# Replacements in an antibody Fv against RsfS

The target was ribosomal silencing factor RsfS from an Oscillospiraceae bacterium.

Target sequence: MQTGAEERPEPLTGADPGTLANAIAHFLDGKKARDIRIINMKNKTDICDYMVLATGTSSTHVQTLGGEVEYQMSRRCVEPLHVEGRDNRNWLVLDYAHVLVHVFTKDTREFYNLEKLYAD

Starting Fv, numbered sequentially along each chain: VH: QVQLQQSGPRLVRPSQTLSLTCAISGDSITTPGATWSWIRQSPSRGLEWLGRTYYNKEWYNDYAVSVKSRITVNPDTSRNQFTLQLNSVTPEDTALYYCARAEGVGGSPALYYIDYWGQGTLVTVSS VL: QSALTQPASVSGSPGQSITISCTGTSSDGRRYVSINWYQQHPDKAPKVLLYEVSKRPSGVSSRFSGSKSGNTASLTISGLQAEDQADYHCSSNILFFRTVFGGGTKLTVL

This is the structural model for those sequences.
């Protein structure tokens, strides 16, 4: 019988950007984010290697999704370098260096249309 | 050709509200992909973006962190203009104020540059 | 406080090439998702010179060019002319949100 402290998940420190992107997509899915997309940014821009896009059903859900990503990544010893949009509530960006996480409301996602901006 | 014409008082007393208007000709304030900004310039701080308004099915605003508690940018579609209101001004708000239009890159306002500037309004905040 | 650092001044003689740098902090090096350059003559509003690092709007001379390496963008003016004497401002967006400007660079043509 195992007793004692709750076991922490395996760290993601130093994981390759693709592994980070997939983990983040999984956390977003676990909180019912809509339309989760991973965009490979290599050879398109030097700002990151991957973008993970997701849609929240409300401004509250956008913040919940962002909080879940931060929580799950922090348990795995990874903190964001920067976060933008906490006041905006319709678009949140979490900067995990080589992975940028974008959580939007549907109308805001359609307006900025990052998929089109970075289309091949 | 897009032109931005500014108007408003040039002297404002401390603690009052700075209010400026930018009238747009040659474009519509609801043009898709365009955003409408206020920027100020002072010798000590250089160019400083203050905030913007833009239309996508409804109106949205983004404000600089440094002024977000005091700023409002209001569109007026019937007059094709937008206003700056900056509350509780101090002498540190003395600056040359510009309105501006920003053009989205590749049809997206996520990346943009400022393609048209107003003529500038020097606003002095003093007693 | 500017998030983008530019030299306060640069100078050059007619015909020379000069370069103006625009540097973000090393910890933020990839956060600057768009680099734009504006030229401002005395008592005039700025005007866009370059956008997206290196693209020139119609009517801007090919003497103006831009590049970026890491967190440093550069504006290069070749074949320096007297009318190039102006202030030059870089700008970017922080993670697609806030626009920030560099502190500006005064170019003097000797």

All structures and outcomes below were predicted by computation rather than measured.

## Light Tyr32→Phe

Light Tyr32, in CDR-L1, only grazed target Ile47. Predicted affinity was higher after the replacement, and this design became the incumbent. Phe32 made the same marginal contact, leaving the gain unexplained.

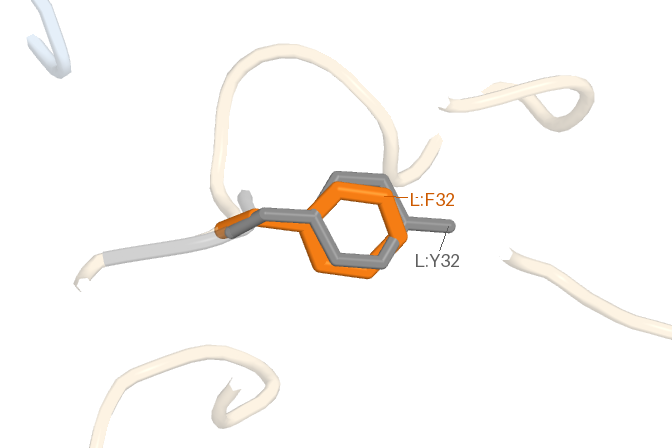
Light Tyr32→Phe, with the old side chain gray and the new orange; target residues, blue in close-ups, are too distant to appear. Dashes in these pictures mark polar contacts in a single prediction; the text counts only contacts that most of the models share.

## Heavy Tyr60→Ala and light Asp28→Tyr/Phe96→Ser/Phe97→Ile

Heavy Tyr60 rested on target Asn90, and light Asp28 brushed target His82. In CDR-L3, Phe96 contacted target Ile47, Met51, Trp91, His102 and Tyr118, while light Phe97 covered target Glu84, Gly85, Asn88, Trp91 and Val93.

Predicted binding was weaker than the incumbent's. Tyr28 packed against target His82, but Ala60 lost contact, Ser96 kept only target Trp91, and Ile97 no longer reached target Gly85 or Asn88. No single replacement could be blamed.

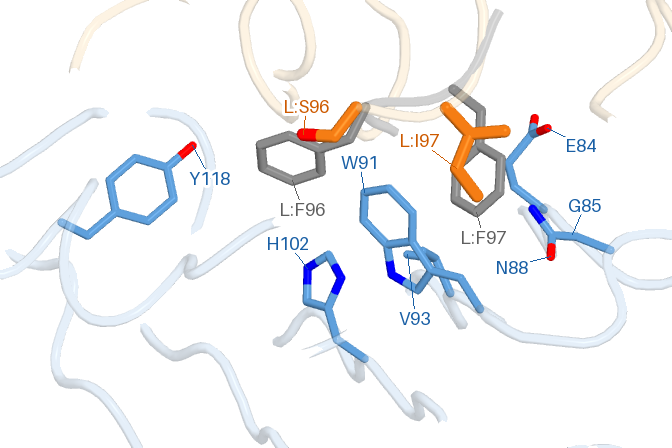
Light Phe96→Ser/Phe97→Ile with target Glu84, Asn88, Trp91, Val93, His102 and Tyr118.

## Heavy Gly106→Gln/Pro109→Phe and light Ile94→His/Phe97→Thr

In CDR-H3, Gly106 had no stable contact and Pro109 lay against target Phe111 and Tyr112. Light Ile94 touched target Glu84, and light Phe97 covered the patch around target Trp91.

Computed binding went up, and all four replacements were carried forward. Heavy Phe109 and Ala110 formed backbone hydrogen bonds with target Tyr112, heavy Ser108 bonded to the target Asn113 backbone, and heavy Thr35 reached target Phe111. Gln106 grazed target Lys116 and Leu117. Light His94 hydrogen-bonded to target Glu84, while Thr97 retained only target Trp91. Together, the added polar contacts may have outweighed the lost packing.

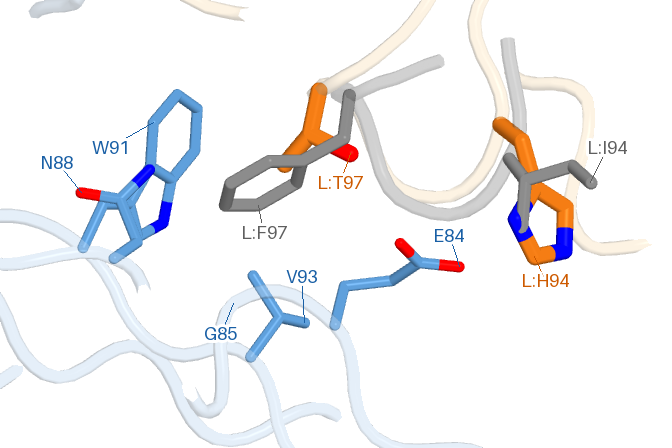
Light Ile94→His/Phe97→Thr with target Glu84, Gly85, Asn88, Trp91 and Val93.

## Heavy Thr35→Ser and light Ser27→Gly/Arg30→Ala/Arg98→Ser

Heavy Thr35 contacted target Phe111, and light Arg98 formed a salt bridge with target Glu84. Light Ser27 skimmed target His82, as light Arg30 did target Ile47 and His98.

Predicted affinity was much lower, so the incumbent stayed. Ser35 and Ser98 lost contact, and Gly27 and Ala30 only brushed target His82. The Fv shifted, breaking polar contacts from heavy Arg52, Asn56 and Lys57 to target Tyr112 and Asp107. This wider disruption probably contributed.

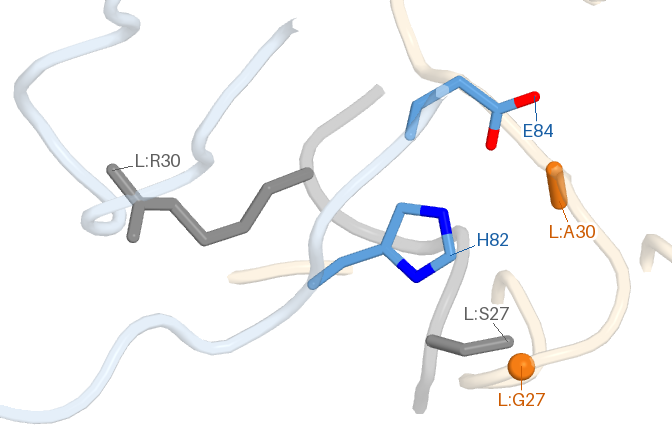
Light Ser27→Gly/Arg30→Ala with target His82 and Glu84, the old binder superimposed on the new pose.

## Light Phe96→Gly

Light Phe96 sat among target Ile47, Met51, Trp91, His102, Leu114 and Tyr118. Removing its ring left predicted binding about the same, and the incumbent was retained. Gly96 merely grazed target Glu84 and Trp91. A new salt bridge from light Arg98 to target Asp87 may have compensated, but heavy-chain contacts were also lost, so the tolerance was not well explained.

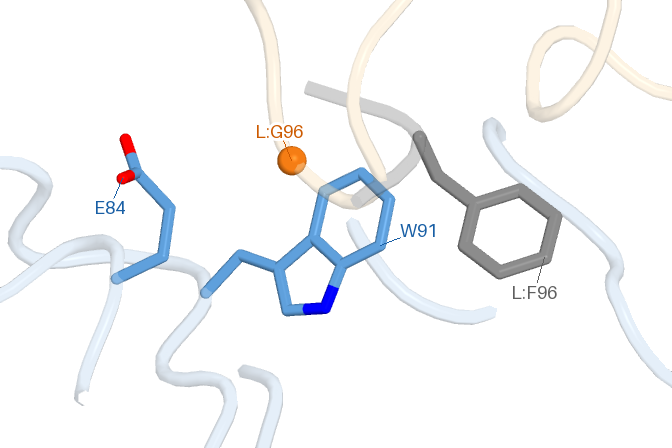
Light Phe96→Gly with target Glu84 and Trp91, the old binder superimposed on the new pose.

## Heavy Gln106→Val and light Arg98→Tyr

Heavy Gln106 lay at the edge of target Lys116 and Leu117, and light Arg98 paired with target Glu84. Computed binding hardly moved, and neither replacement was kept. Val106 remained peripheral. Light Tyr98 and His94 packed against target Glu84, and light Leu95 against target His82, perhaps offsetting the lost salt bridge.

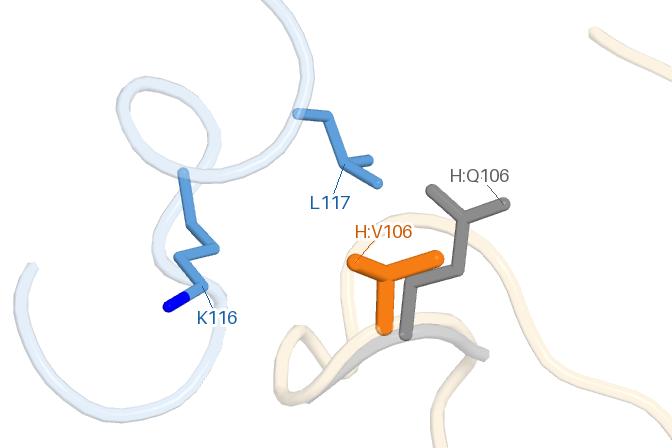
Heavy Gln106→Val with target Lys116 and Leu117.

## Heavy Tyr54→Phe and light His94→Ile

Heavy Tyr54, in CDR-H2, leaned on target Phe111 and hydrogen-bonded to target Tyr112. Light His94 hydrogen-bonded to target Glu84.

This design had far weaker predicted binding and was dropped. Phe54 still met target Phe111, while Ile94 scarcely reached target Glu84. Neither new side chain could form a hydrogen bond, a likely cause of the loss, although their shares were not separated.

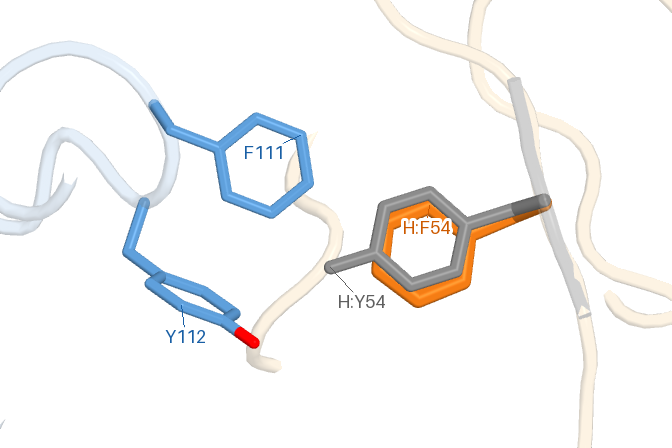
Heavy Tyr54→Phe with target Phe111 and Tyr112, the old binder superimposed on the new pose.

## Heavy Lys57→Asn and light Arg31→Lys/Leu95→Asn/Arg98→Asn

Heavy Lys57, light Arg31 and light Arg98 formed salt bridges with target Asp107, Asp95 and Glu84, respectively. Arg31 also bonded to the target backbone at Ile47 and Ala97, and light Leu95 contacted target Glu84, Asp95 and Leu100.

Computed binding went down sharply, leaving the incumbent in place. The Fv could not be positioned reliably, so its new contacts were unknown. Removing positive charges opposite acidic residues, along with a hydrophobic side chain, plausibly destabilized the interface.

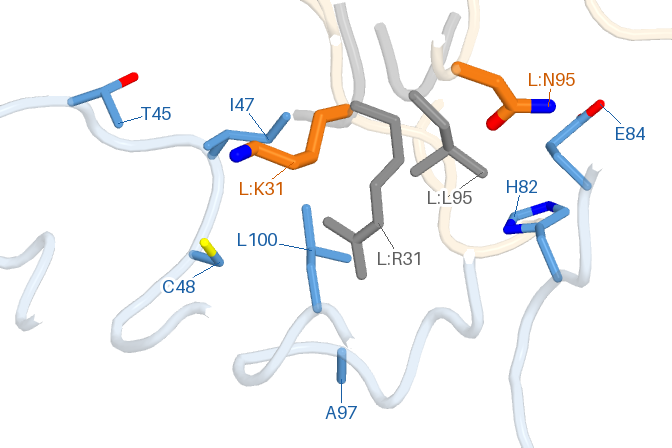
Light Arg31→Lys/Leu95→Asn, superimposed on the earlier pose, with target Ile47, His82, Glu84, Ala97 and Leu100.

## Heavy Tyr55→Trp and light Asn93→Leu

Neither heavy Tyr55 in CDR-H2 nor light Asn93 in CDR-L3 touched the target consistently. Predicted binding was stronger, making this design the incumbent. Trp55 only brushed target Phe111 and Leu93 had no stable contact, so direct interactions did not explain the gain. An effect on loop shape was possible.

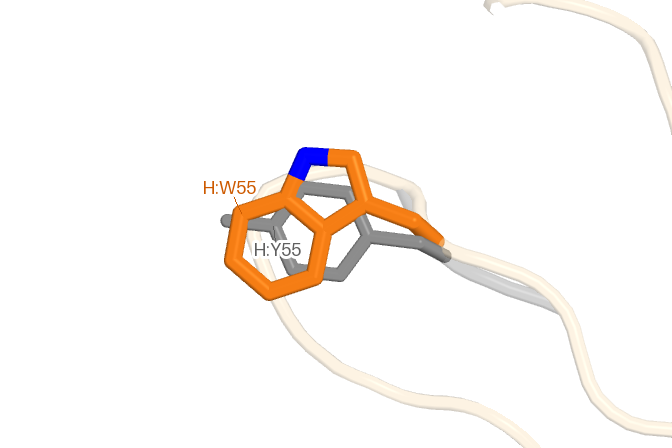
Heavy Tyr55→Trp, with no target residue near enough to draw.

## Heavy Ser108→Phe and light Arg31→Leu

Heavy Ser108 hydrogen-bonded to the target backbone at Tyr112 and Asn113 and touched target Leu117. Light Arg31 engaged target Asp95 and the backbone of target Ile47 and Ala97.

The pair gave much lower predicted affinity and was discarded. Phe108 lay against target Asn113, Lys116 and Leu117, and Leu31 hardly reached target Asp95. Light Arg30 took over the Asp95 salt bridge, but heavy Phe109 lost its backbone bond and light Lys68 its pairing with target Asp46. Hydrophobic side chains apparently substituted poorly at one or both polar sites.

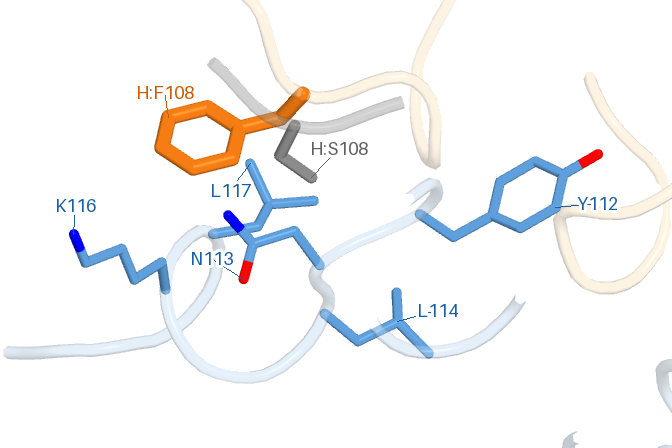
Heavy Ser108→Phe with target Tyr112, Asn113, Leu114, Lys116 and Leu117.

## Heavy Asn56→Phe/Phe109→Pro/Leu111→Arg and light Ser54→Lys

Heavy Asn56 and Phe109 both touched target Phe111 and bonded to the target backbone, at Asp107 and Tyr112 respectively. Heavy Leu111 met target Leu117, while light Ser54 had no lasting contact.

Computed binding went down, and the incumbent stood. Phe56 contacted target Asp107, Glu110 and Phe111 without the hydrogen bond, Arg111 still met target Leu117, and Lys54 stayed unengaged. Pro109 kept only packing against target Tyr112, and heavy Ser108 and Ala110 lost bonds to the target backbone. Proline, rigid and lacking an amide hydrogen, may have disturbed this network.

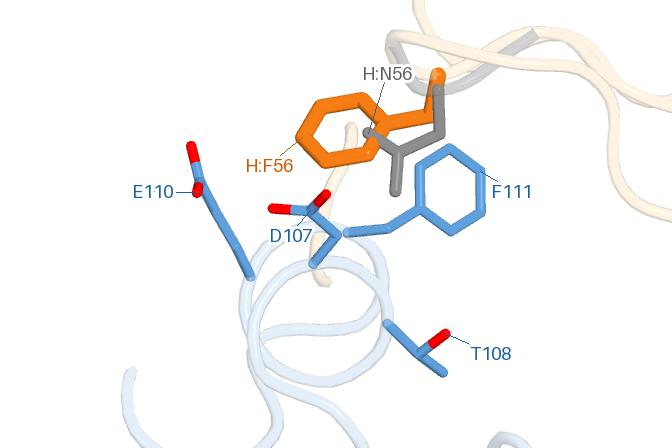
Heavy Asn56→Phe with target Asp107, Thr108, Glu110 and Phe111.

## Heavy Phe109→Pro and light His94→Ile/Thr97→Phe/Arg98→Tyr

Heavy Phe109 engaged target Phe111 and Tyr112, light His94 and Arg98 held target Glu84, and light Thr97 touched target Trp91. Three of the replacements restored starting residues.

Predicted affinity was lower, and none was kept. Phe97 regained its broad footprint, but Pro109 lacked the backbone bond, and Ile94 and Tyr98 made no polar contact with target Glu84. Extra packing seemingly failed to repay the lost polar interactions.

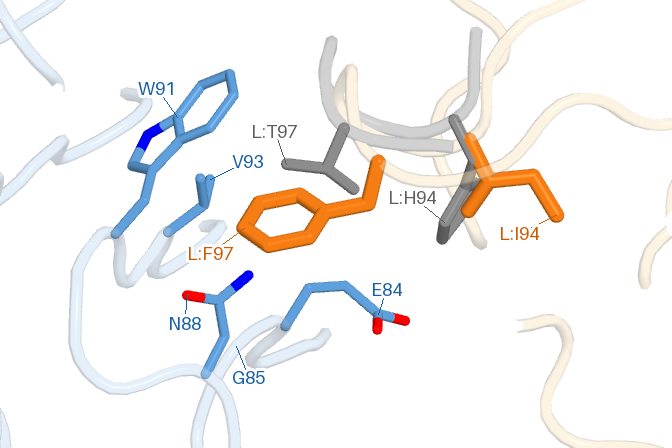
Light His94→Ile/Thr97→Phe with target Glu84, Gly85, Asn88, Trp91 and Val93.

## Light Val33→Ser

Light Val33, in CDR-L1, rested against target Ile47. Predicted binding was essentially unchanged, and the incumbent remained. Ser33 made only glancing contact with that residue, suggesting that this hydrophobic interaction contributed little.

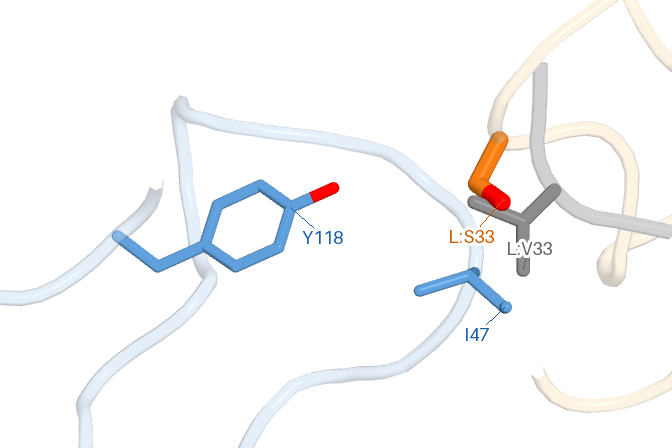
Light Val33→Ser with target Ile47 and Tyr118.

## Heavy Arg52→His and light Asp28→Asn

Heavy Arg52 hydrogen-bonded to target Tyr112, and light Asp28 to target His82. The replacements weakened predicted binding and were not adopted. His52 and Asn28 only grazed those partners, and heavy Thr35 left target Phe111. Histidine's shorter reach or the loss of aspartate's charge could have been responsible.

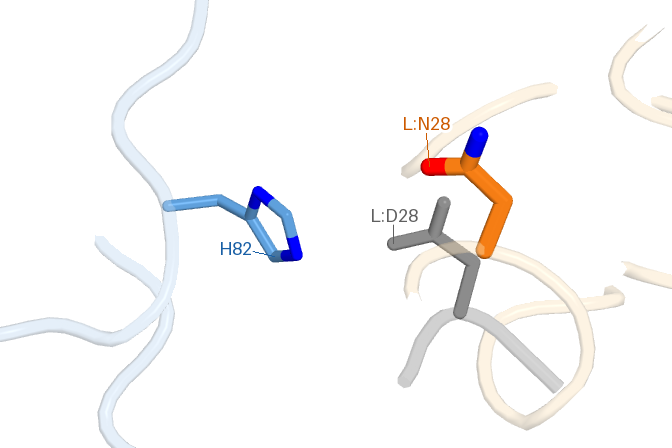
Light Asp28→Asn with target His82.

## The resulting design and what the predictions favored

The best design carried heavy Tyr55→Trp/Gly106→Gln/Pro109→Phe and light Tyr32→Phe/Asn93→Leu/Ile94→His/Phe97→Thr. Its predicted affinity was far higher than the starting design's, and its interface was modelled with confidence.

Final Fv: VH: QVQLQQSGPRLVRPSQTLSLTCAISGDSITTPGATWSWIRQSPSRGLEWLGRTYWNKEWYNDYAVSVKSRITVNPDTSRNQFTLQLNSVTPEDTALYYCARAEGVQGSFALYYIDYWGQGTLVTVSS VL: QSALTQPASVSGSPGQSITISCTGTSSDGRRFVSINWYQQHPDKAPKVLLYEVSKRPSGVSSRFSGSKSGNTASLTISGLQAEDQADYHCSSLHLFTRTVFGGGTKLTVL

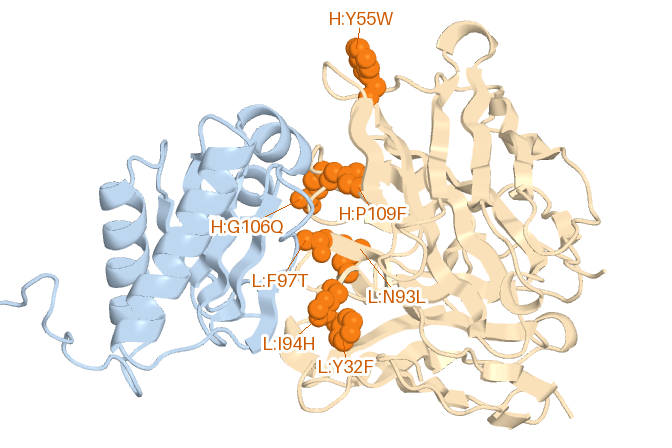
The final complex, with the target pale blue, the binder pale orange and the replaced side chains as orange spheres.

The predictions favored a heavy chain that combined aromatic packing with hydrogen bonds around target Phe111, Tyr112 and Asn113. This meant long, polar Arg52, hydroxyl-bearing Tyr54, small polar Asn56 and Ser108, and backbone-bonding Phe109. Acidic target residues were best met by basic or hydrogen-bonding partners: heavy Lys57 for Asp107, light Arg31 for Asp95 and light His94 for Glu84. Light Asp28 bonded to target His82, and hydrophobic light Leu95 covered the neighboring strand surface. These preferences were inferred from grouped replacements.

Extensive contact did not always signal importance: light 96 tolerated glycine, and light 97 was threonine in the best design. Serine at light 33 was also tolerated, as was valine at heavy 106 together with tyrosine at light 98. The predictions disfavored designs that put proline at heavy 109, removed several salt bridges at once, or exchanged the hydrogen-bonding side chains above for hydrophobic ones.